Our target is FlgN from a Planctomycetaceae bacterium, a member of a family known as chaperones for flagellar protein export. The site is almost entirely helical, with a patch of hydrophobic and aromatic side chains bordered by charged and polar ones.

Here is the target sequence: MTSTEMIDYFKLFSVRLEYSKALLKLSFQQQDLINQDDYSGLLDVLGKKQRLLGQLDQYKKQLPALWEKWKSDRDQLPEEKRESCERILSESEAVLAKLLENEDTSTQCMVDRRDRTKQQIQSLNQGEKVGEAYRDSLAPVTHRHLNIDQ

We start from this antibody Fv: VH: EVQLVESGGGVVQPGRSLRLSCAASGFTFSDYNMHWVRQAPGKGPEWVAVINADGSNKHSADSVKGRFTISRDNSFNTLYLQMNSLGPEDTAVYYCARGHPSLRDHPLLDGLQFWGQGTLVTVSS VL: QSVLTQPPSVSGAPGQRVTISCTGSSSNVDAFLFVHWYQQLPGRAPKLLIFDNNKRPSGVPDRFSGSKSGTSASLAITGLQTEDEAYYYCQSLLIELDARVFGGGTKVTVL

Backbone model:
């Protein structure tokens, strides 16, 4: 038991929300860069997403204990504080839903572009370099993005 | 009562290494996230790195990533900064600082409540 | 050209109120979450004045106060005293940059 045993739920939930919003913003930027075939910009955005997901992974490791503690504490908080936290949680769910939707769309677009690019490059000496860079950029992000609730 | 004393600064040539230490007393060292912050002459502070209370989680600024390593020894109440491949841009007073414990598991959000007096590192040819 | 922009200087007479702003300087830098403020006297290490936007550590007079709205934060000093002449820095985590960033600093001059 430490001197900081009182959990600041508003601060914790606010941090999670703002990381989720930053991911959503990067997810929209990713879609734009896919549409522009801007591989350099795409790699930069994917690197930023990977860093943010790393931060959320640290947060996620605490989520099961945090949820159990929140359920225990919520009815004992002043009504104003409880309501503020619940608004943030509701906004987080909305952001997560939008992020999941957009990431699914982006994943499909990247698969489609990879297949078109592969076909275009198969007759060239350099056909595998573009596909490999593209696939390497996608794999860690597309398998683990949105692992913030689960 | 809380005391943080940095040591290990000095003048070094570019490309060389230094190791800084920060001796902590007056509080339970293992309960707190610890930070390094530097301040170049005539400039504002620049955060360098953080290590959480048990040492399992570390972060560093992009400007030093790959070159500087923060570490701690909780049995000796000491914080360390290993600085490799030093260049002139690393010239600064280096402070250790104790994180404010409002969110101990999120060290990147800390306010920095207690600071040492600093140790000067000068990188010059 | 810090990512967090502060005015380079502000001044006031003793007893007056001064404010120092801290604003994100890039359209690609999202709102910073929790802002901390530090006072630095010449030749000394910075001292924490305000943490988590508006909280005062023990020992900091209540004439220092902080606030935050969106991408802008403010430190207010009321009842300005001559010993308040110092540099003041804001600091926060900029989430998109995954970076803890200090503002460029503001020199407060007491007239």
């Amino acid at each position: 038991m430490t001197s900081t045993e009182m959990i600041d739920y508003f601060k914790l939930f606010s941090v999670r929300l703002e990381y989720s919003k930053a991911l959503l913003k990067l997810s929209f930027q990713q879609q734009d860069l896919i549409n522009q075939d801007d591989y350099s910009g795409l790699l930069d955005v994917l690197g930023k997403k990977q860093r943010l997901l790393g931060q959320l992974d640290q947060y996620k490791k605490q989520l099961p204990a945090l949820w159990e503690k929140w359920k225990s504490d919520r009815d004992q908080l002043p009504e104003e504080k409880r309501e503020s936290c619940e608004r943030i949680l509701s906004e987080s769910e909305a952001v997560l839903a939008k992020l999941l939707e957009n990431e699914d769309t982006s994943t499909q677009c990247m698969v489609d572009r990879r297949d078109r690019t592969k076909q275009q490059i198969q007759s060239l000496n350099q056909g595998e370099k573009v596909g490999e860079a593209y696939r390497d950029s996608l794999a860690p992000v597309t398998h683990r993005h949105l692992n913030i609730d689960q | 009562e809380v005391q943080l004393v940095e040591s290990g600064g000095g003048v070094v040539q570019p490309g060389r290494s230094l190791r800084l230490s920060c001796a902590a007393s007056g509080f339970t060292f293992s309960d707190y996230n610890m930070h390094w912050v530097r301040q170049a002459p005539g400039k504002g502070p620049e955060w360098v790195a953080v290590i959480n209370a048990d040492g399992s989680n570390k972060h560093s600024a992009d400007s030093v990533k790959g070159r500087f390593t923060i570490s701690r020894d909780n049995s000796f109440n000491t914080l360390y900064l290993q600085m490799n491949s030093l260049g002139p841009e690393d010239t600064a007073v280096y402070y250790c600082a104790r994180g404010h414990p409002s969110l101990r598991d999120h060290p990147l959000l800390d306010g920095l409540q207690f600071w040492g007096q600093g140790t000067l590192v000068t990188v010059s040819s | 050209q810090s990512v967090l922009t502060q005015p380079p200087s502000v001044s006031g007479a003793p007893g007056q109120r001064v404010t120092i702003s801290c604003t994100g300087s890039s359209s690609n830098v999202d709102a910073f979450l929790f802002v901390h403020w530090y006072q630095q006297l010449p030749g000394r290490a910075p001292k924490l004045l305000i943490f988590d936007n508006n909280k005062r550590p023990s020992g900091v007079p209540d004439r220092f106060s902080g606030s935050k709205s969106g991408t802008s934060a403010s430190l207010a000093i009321t009842g300005l005293q001559t010993e308040d002449e110092a540099y003041y820095y804001c600091q926060s985590l900029l989430i998109e940059l995954d970076a803890r960033v200090f503002g460029g600093g503001t020199k407060v001059t007491v007239l």

The structures and binding effects we discuss all come from computation, and none has been measured. Binder residues carry H: for the heavy chain or L: for the light chain, and residues without a prefix belong to the target. Numbering runs sequentially along each chain, following no antibody scheme.

In the starting model, CDR-H3 lays H:Leu103, H:His106 and H:Leu109 across Lys11, Leu12, Val15 and Tyr59. The light chain packs alongside and forms salt bridges to Asp8, Lys11 and Lys25. Each candidate is built on the best design so far, which we call the working design, and is compared with it.

We begin with H:N57S and L:D30R. When both are applied, predicted contact with the target should weaken sharply. H:Asn57, in CDR-H2, only grazes Gln58, while L:Asp30, in CDR-L1, forms a salt bridge with Lys25. The candidate cannot be placed reliably on the target. Arginine facing a lysine plausibly turns attraction into repulsion, although this pair does not separate the two substitutions. We keep the starting design.

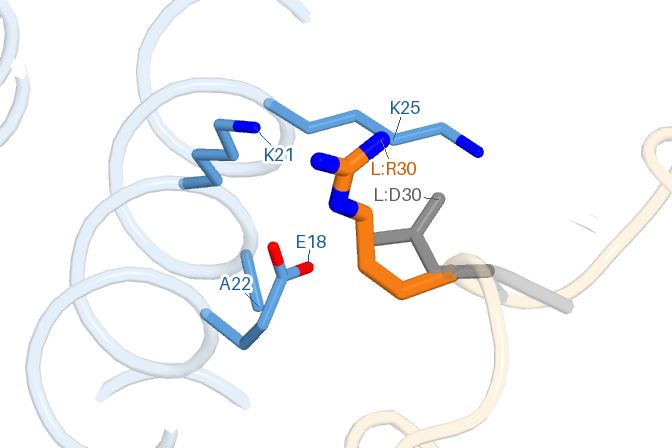
L:D30R near Glu18, Lys21, Ala22 and Lys25, with the old side chain in gray, the new one in orange and target residues in blue. Throughout, dashed lines are the polar contacts of just the one model drawn; the text follows the consensus of the predictions, so the two can differ.

For H:D105R, in CDR-H3, the model expects binding to fall steeply. The aspartate rests against Gln62, and with arginine no dependable binding arrangement emerges. The substitution both lengthens the side chain and reverses its charge, and either change might disturb how the loop sits. We leave it behind.

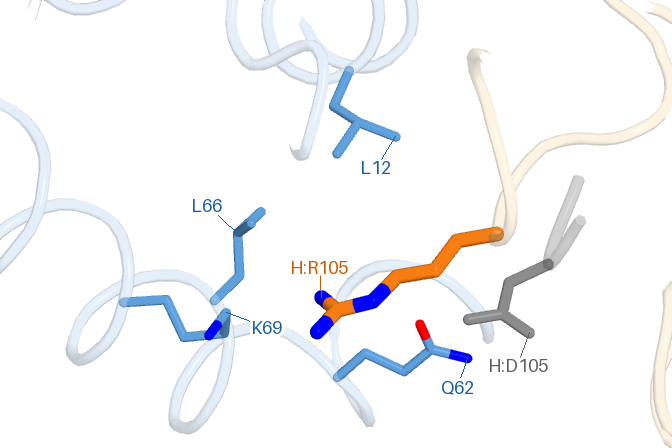
H:D105R with the target's Leu12, Gln62, Leu66 and Lys69.

The candidate carrying L:L33K and L:I95Q will presumably show much weaker modelled binding than the working design. L:Leu33, in CDR-L1, covers Val15 and Glu18, and L:Ile95, in CDR-L3, covers Glu18 and Tyr19. The new contacts are too uncertain to read. Lysine might seem a good partner for Glu18, but both substitutions put polar groups where hydrocarbon was packed, and burying such groups is probably costly. Neither is kept.

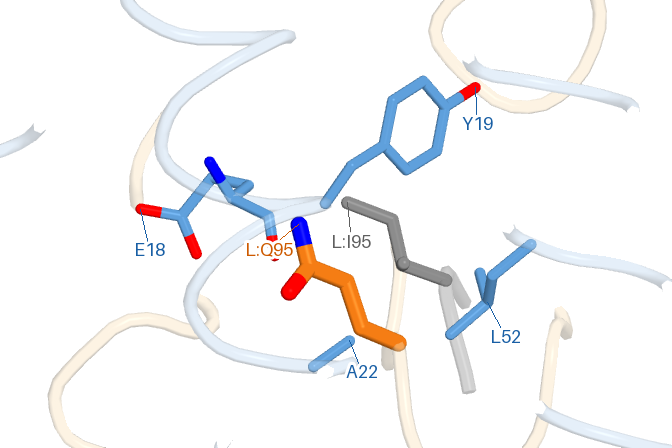
L:I95Q beside Glu18, Tyr19, Ala22 and Leu52.

Given L:F34H and L:I95L, predicted binding drops a long way, and we discard the pair. L:Phe34, in CDR-L1, lies against Lys11, and histidine offers a smaller, more polar ring. Leucine keeps position L:95 hydrophobic but moves its branch point. Either could spoil the fit, and without a trustworthy structure we cannot say which does.

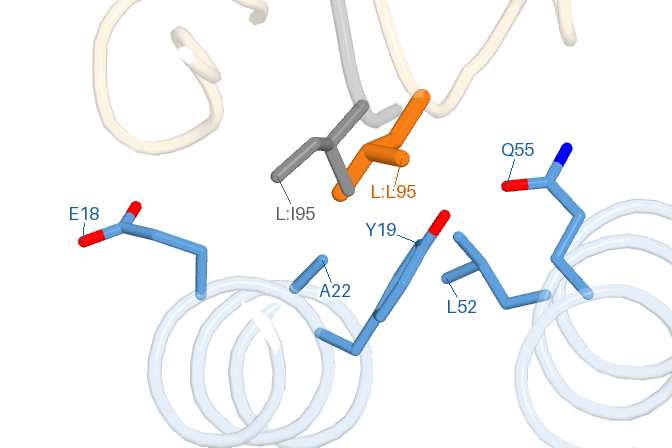
L:I95L among Glu18, Tyr19, Ala22, Leu52 and Gln55.

The model suggests that H:L109V, in CDR-H3, leaves affinity for the target higher than before. Leucine touches Val15, whereas valine touches both Val15 and Lys11, and L:Phe34 now reaches Val15 as well. A shorter side chain apparently lets both antibody chains settle more snugly around this helix. This candidate becomes the working design.

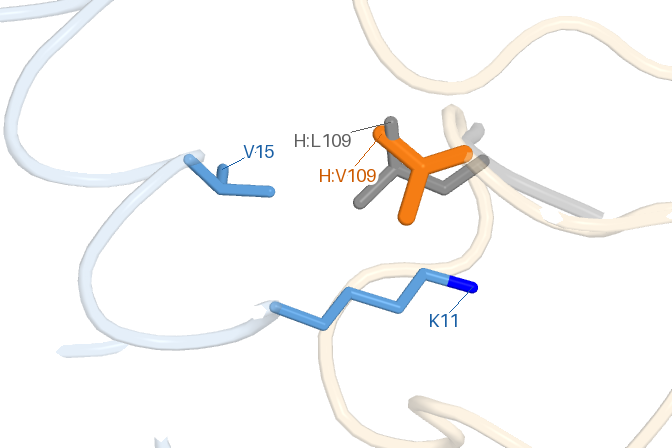
H:L109V next to Lys11 and Val15.

When H:D105R is applied to this new background, computed contact with the target should weaken greatly. H:Asp105 now only brushes Gln62, yet arginine again leaves the complex poorly defined. With so little contact to lose, the trouble more likely lies in what arginine brings. The aspartate stays.

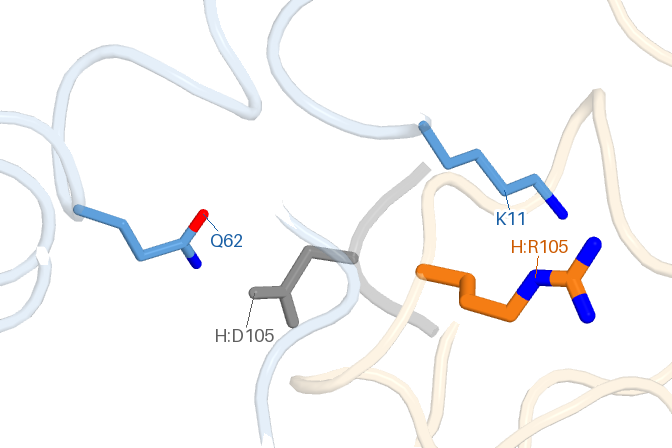
H:D105R laid onto the working design's pose, near Lys11 and Gln62.

For H:L103V with L:L93H, the model expects binding to fall. In CDR-H3, H:Leu103 spans Lys11 and Leu12, but valine reaches only Lys11. In CDR-L3, L:Leu93 sits against Tyr19, which histidine scarcely meets. H:Val109 also loses Val15. Thinner hydrophobic packing is the likely cost, though we cannot divide it between the substitutions, and we take neither.

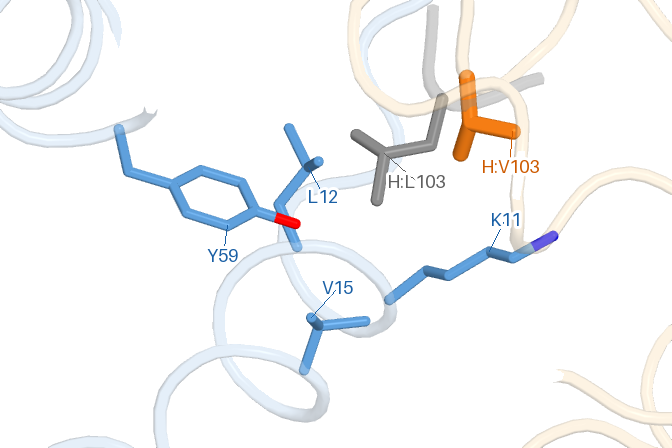
H:L103V with Lys11, Leu12, Val15 and Tyr59.

The L:F32L candidate will presumably show predicted binding on par with the working design. Although this position lies in CDR-L1, neither phenylalanine nor leucine makes lasting contact with the target, which probably explains the indifference. With no clear gain, the working design stands.

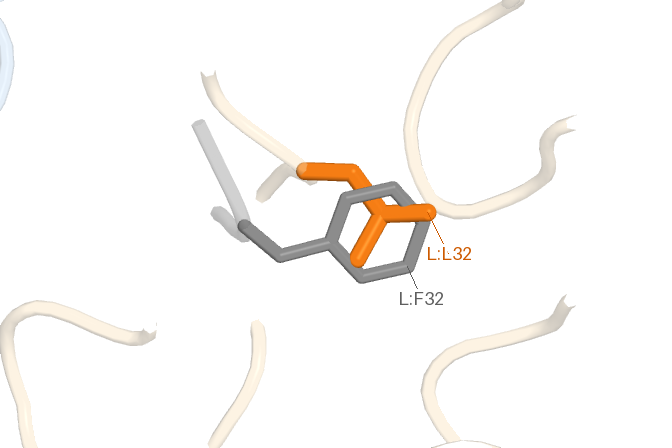
L:F32L, with no target residue close enough to draw.

Computed binding, given L:D52N and L:D98N, drops heavily. L:Asp52, in CDR-L2, forms a salt bridge with Lys11 while sitting near the like charge of Asp8. L:Asp98, in CDR-L3, packs against Gln55 and hydrogen bonds to it. Asparagine keeps roughly the same shape without the charge, and the candidate finds no convincing placement. Losing the Lys11 bridge may outweigh any relief near Asp8, but L:D98N could contribute too. Both aspartates remain.

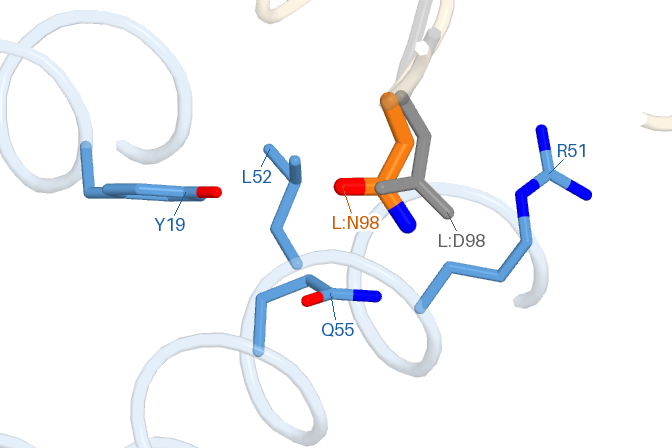
L:D98N laid onto the working design's pose, with Tyr19, Arg51, Leu52 and Gln55.

The model suggests that H:L103I with L:F34Q leaves affinity far lower than before. Isoleucine gives up the leucine's hold on Lys11 and Leu12 and merely skims Glu5. The L:Phe34 ring covers Phe10, Lys11, Ser14 and Val15, of which glutamine retains only Lys11. The hydrogen bond from H:Ser102 to Lys11 also disappears. Both chains seem to loosen their grip on this helix, and the pair is dropped.

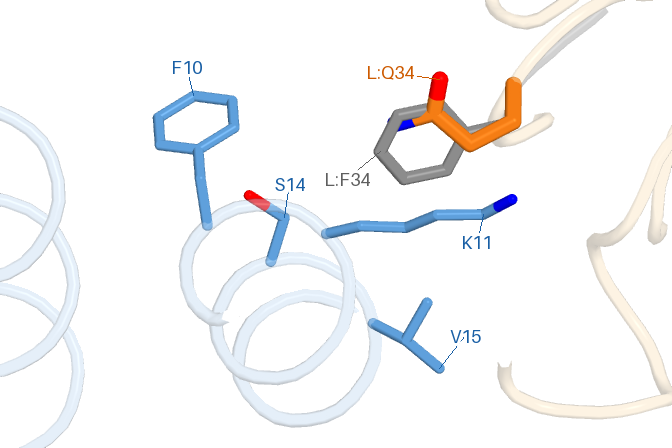
L:F34Q beside Phe10, Lys11, Ser14 and Val15.

When H:L108P and L:L93S are applied, modelled contact with the target should weaken. In CDR-H3, H:Leu108 hardly reaches Tyr19 and Gln55, while proline does pack against Val15 and Tyr19. However, serine loses the contact L:Leu93 had with Tyr19, the binder shifts, and L:Phe34 comes off Val15. The local gain appears too small to pay for those losses, so the working design is unchanged.

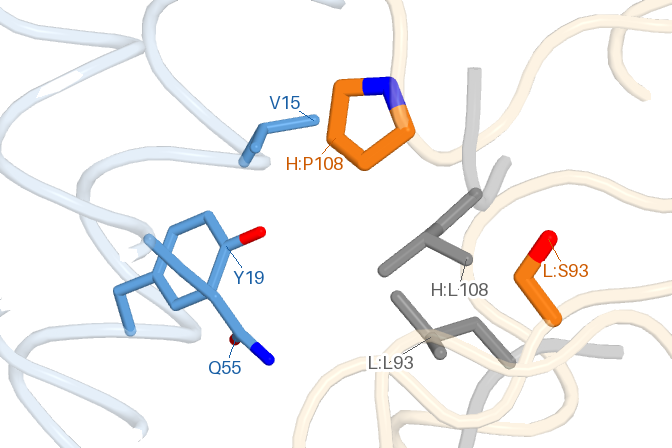
H:L108P and L:L93S around Val15, Tyr19 and Gln55.

For H:N57S with L:F32L, the model expects binding to rise. Serine packs against Gln58, which asparagine only grazed, while position L:32 still has no steady partner. The binder shifts so that H:Asp105 forms a salt bridge with Lys11, although it also approaches the negative Asp8. Meanwhile H:Ser102 loses its bond to Lys11, and H:Leu103 leaves Lys11 and Leu12. Since L:F32L alone made little difference, the serine is the likelier cause, perhaps by allowing a closer approach. Both substitutions enter the working design.

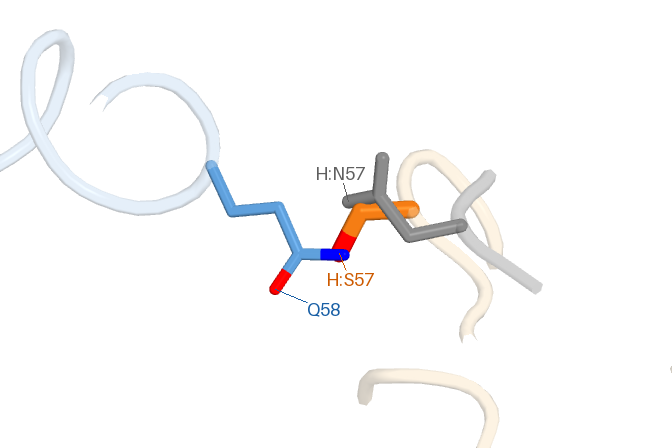
H:N57S next to the target's Gln58.

The candidate with H:H59L and L:I95F will presumably show far weaker computed binding than the working design. H:His59, in CDR-H2, hydrogen bonds to Gln55. Leucine's side chain cannot do that, and it rests on Gln58 instead. Phenylalanine at L:95 keeps the contacts with Glu18 and Tyr19, but L:Phe34 loses Phe10. The missing hydrogen bond, the bulkier ring or both may be responsible. We carry neither forward.

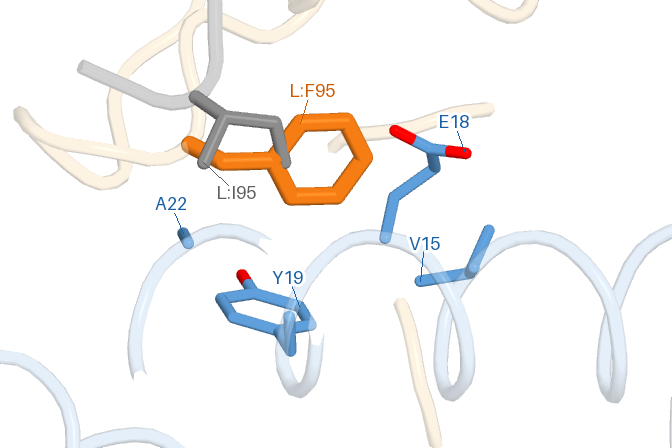
L:I95F with Val15, Glu18, Tyr19 and Ala22.

Given H:D105L and L:D98E, predicted binding rises. Position H:105 gives up its Lys11 bridge, escapes Asp8 and, as leucine, nestles against Tyr59 and Leu66. L:Asp98 was hydrogen bonded to Tyr19 and touching Arg51 and Gln55. The longer glutamate forms a salt bridge with Arg51, as H:Asp62 loses its own bridge to that residue. The binder shifts again, restoring the H:Ser102 bond to Lys11 and the packing of H:Leu103 against Lys11 and Leu12. Each new side chain seems well matched to its partners, so neither gets sole credit. This is now the working design.

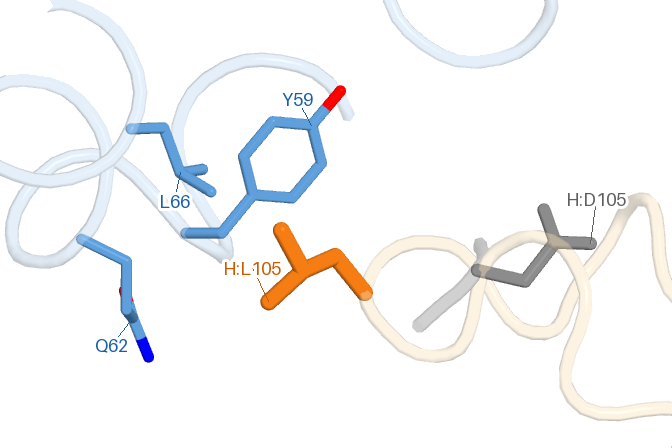
H:D105L near Tyr59, Gln62 and Leu66, with the old binder laid onto the new pose.

The model suggests that H:L105R with H:H106L leaves affinity much lower than before. Arginine abandons Tyr59 and Leu66 for Leu63 and the backbone of Gln62. H:His106 packs among Val15, Tyr19, Gln55 and Tyr59 and hydrogen bonds to Tyr19 and Gln58. Leucine there touches Leu12, Val15, Tyr59 and Leu63 but makes neither bond. H:His59 also loses a hydrogen bond to Gln58, and L:Ile95 loses Leu52. The new contacts probably cannot replace this polar network, and we set the pair aside.

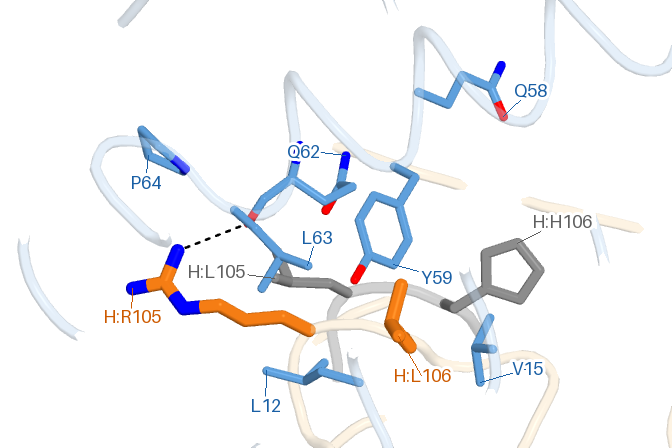
H:H106L and H:L105R among Leu12, Val15, Gln58, Tyr59, Gln62 and Leu63.

When H:L105R and H:V109I are applied, predicted contact with the target should weaken severely. Arginine removes the leucine that meets Tyr59 and Leu66. Isoleucine adds bulk where H:Val109 fits against Lys11 and Val15, with a backbone hydrogen bond to Lys11. Crowding is possible, but no reliable structure emerges to show it. The working design stays as it is.

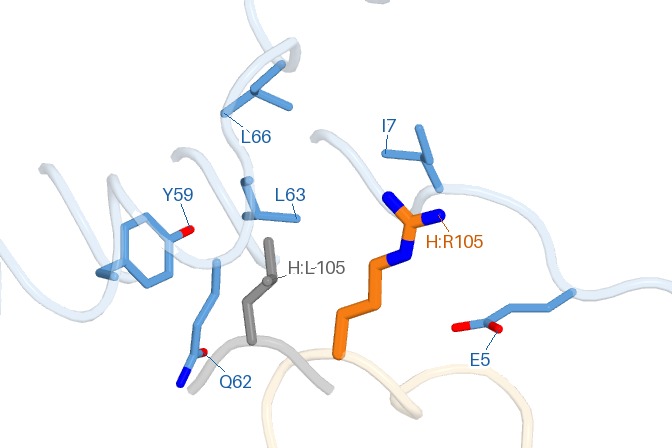
H:L105R with Glu5, Ile7, Tyr59, Gln62, Leu63 and Leu66.

For H:L105R alone, the model expects binding to fall steeply, and we keep the leucine. The binder's placement again becomes uncertain, plausibly because a long, charged side chain is a poor substitute for leucine against Tyr59 and Leu66. Arginine is thus enough to produce a large predicted loss, so the previous two candidates say little about H:H106L or H:V109I individually.

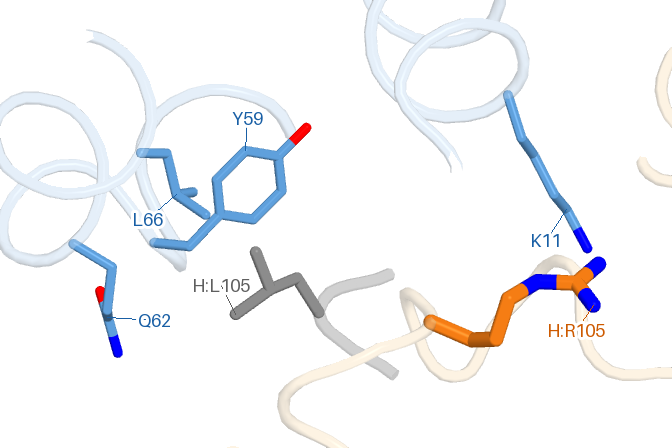
H:L105R laid onto the working design's pose, near Lys11, Tyr59, Gln62 and Leu66.

The best design overall carries H:N57S, H:D105L, H:L109V, L:F32L and L:D98E. It is predicted to bind far better than the start, and its interface is modelled with confidence.

Here is its sequence: VH: EVQLVESGGGVVQPGRSLRLSCAASGFTFSDYNMHWVRQAPGKGPEWVAVINADGSSKHSADSVKGRFTISRDNSFNTLYLQMNSLGPEDTAVYYCARGHPSLRLHPLVDGLQFWGQGTLVTVSS VL: QSVLTQPPSVSGAPGQRVTISCTGSSSNVDALLFVHWYQQLPGRAPKLLIFDNNKRPSGVPDRFSGSKSGTSASLAITGLQTEDEAYYYCQSLLIELEARVFGGGTKVTVL

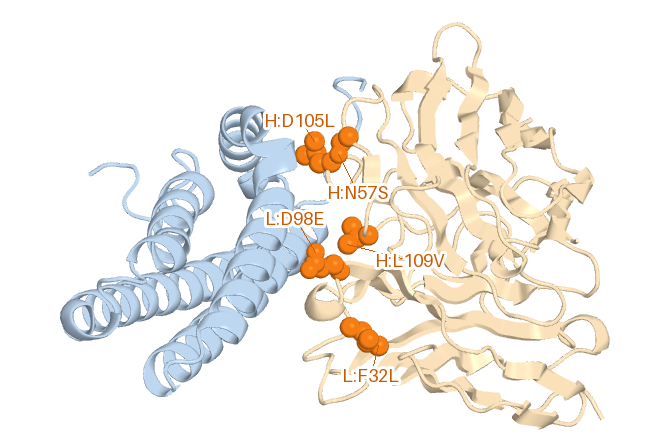
The whole final complex, with the target in pale blue, the binder in pale orange and side chains that differ from the start as orange spheres.

So what does this target want from a binder? The predictions favor a closely fitted hydrophobic center. In CDR-H3, that means leucine at H:103 against Lys11 and Leu12, leucine at H:105 against Tyr59 and Leu66, and a compact valine at H:109 against Lys11 and Val15. The light chain completes it with an aromatic ring at L:34 and aliphatic side chains at L:33, L:93 and L:95, along the helix face from Phe10 to Tyr19.

Within and around that center, they favor specific polar partners. H:His106 hydrogen bonds to Tyr19 and Gln58, H:His59 to Gln58, and H:Ser102 to Lys11, while a small serine seems to suit H:57. Acidic side chains meet the target's positive charges, with L:Asp30 and L:Glu96 at Lys25, L:Asp52 at Lys11 and L:Glu98 at Arg51, and L:Lys55 answers Asp8.

The clearest thing to avoid is arginine at H:105, which fares badly in every background tried. More tentatively, because the evidence comes from paired substitutions, the predictions disfavor neutralizing or reversing those acidic charges, making the light chain's packing residues polar, removing the hydrogen bonding side chain at H:59, and reshaping H:Leu103 or L:Ile95, even with another hydrophobic residue.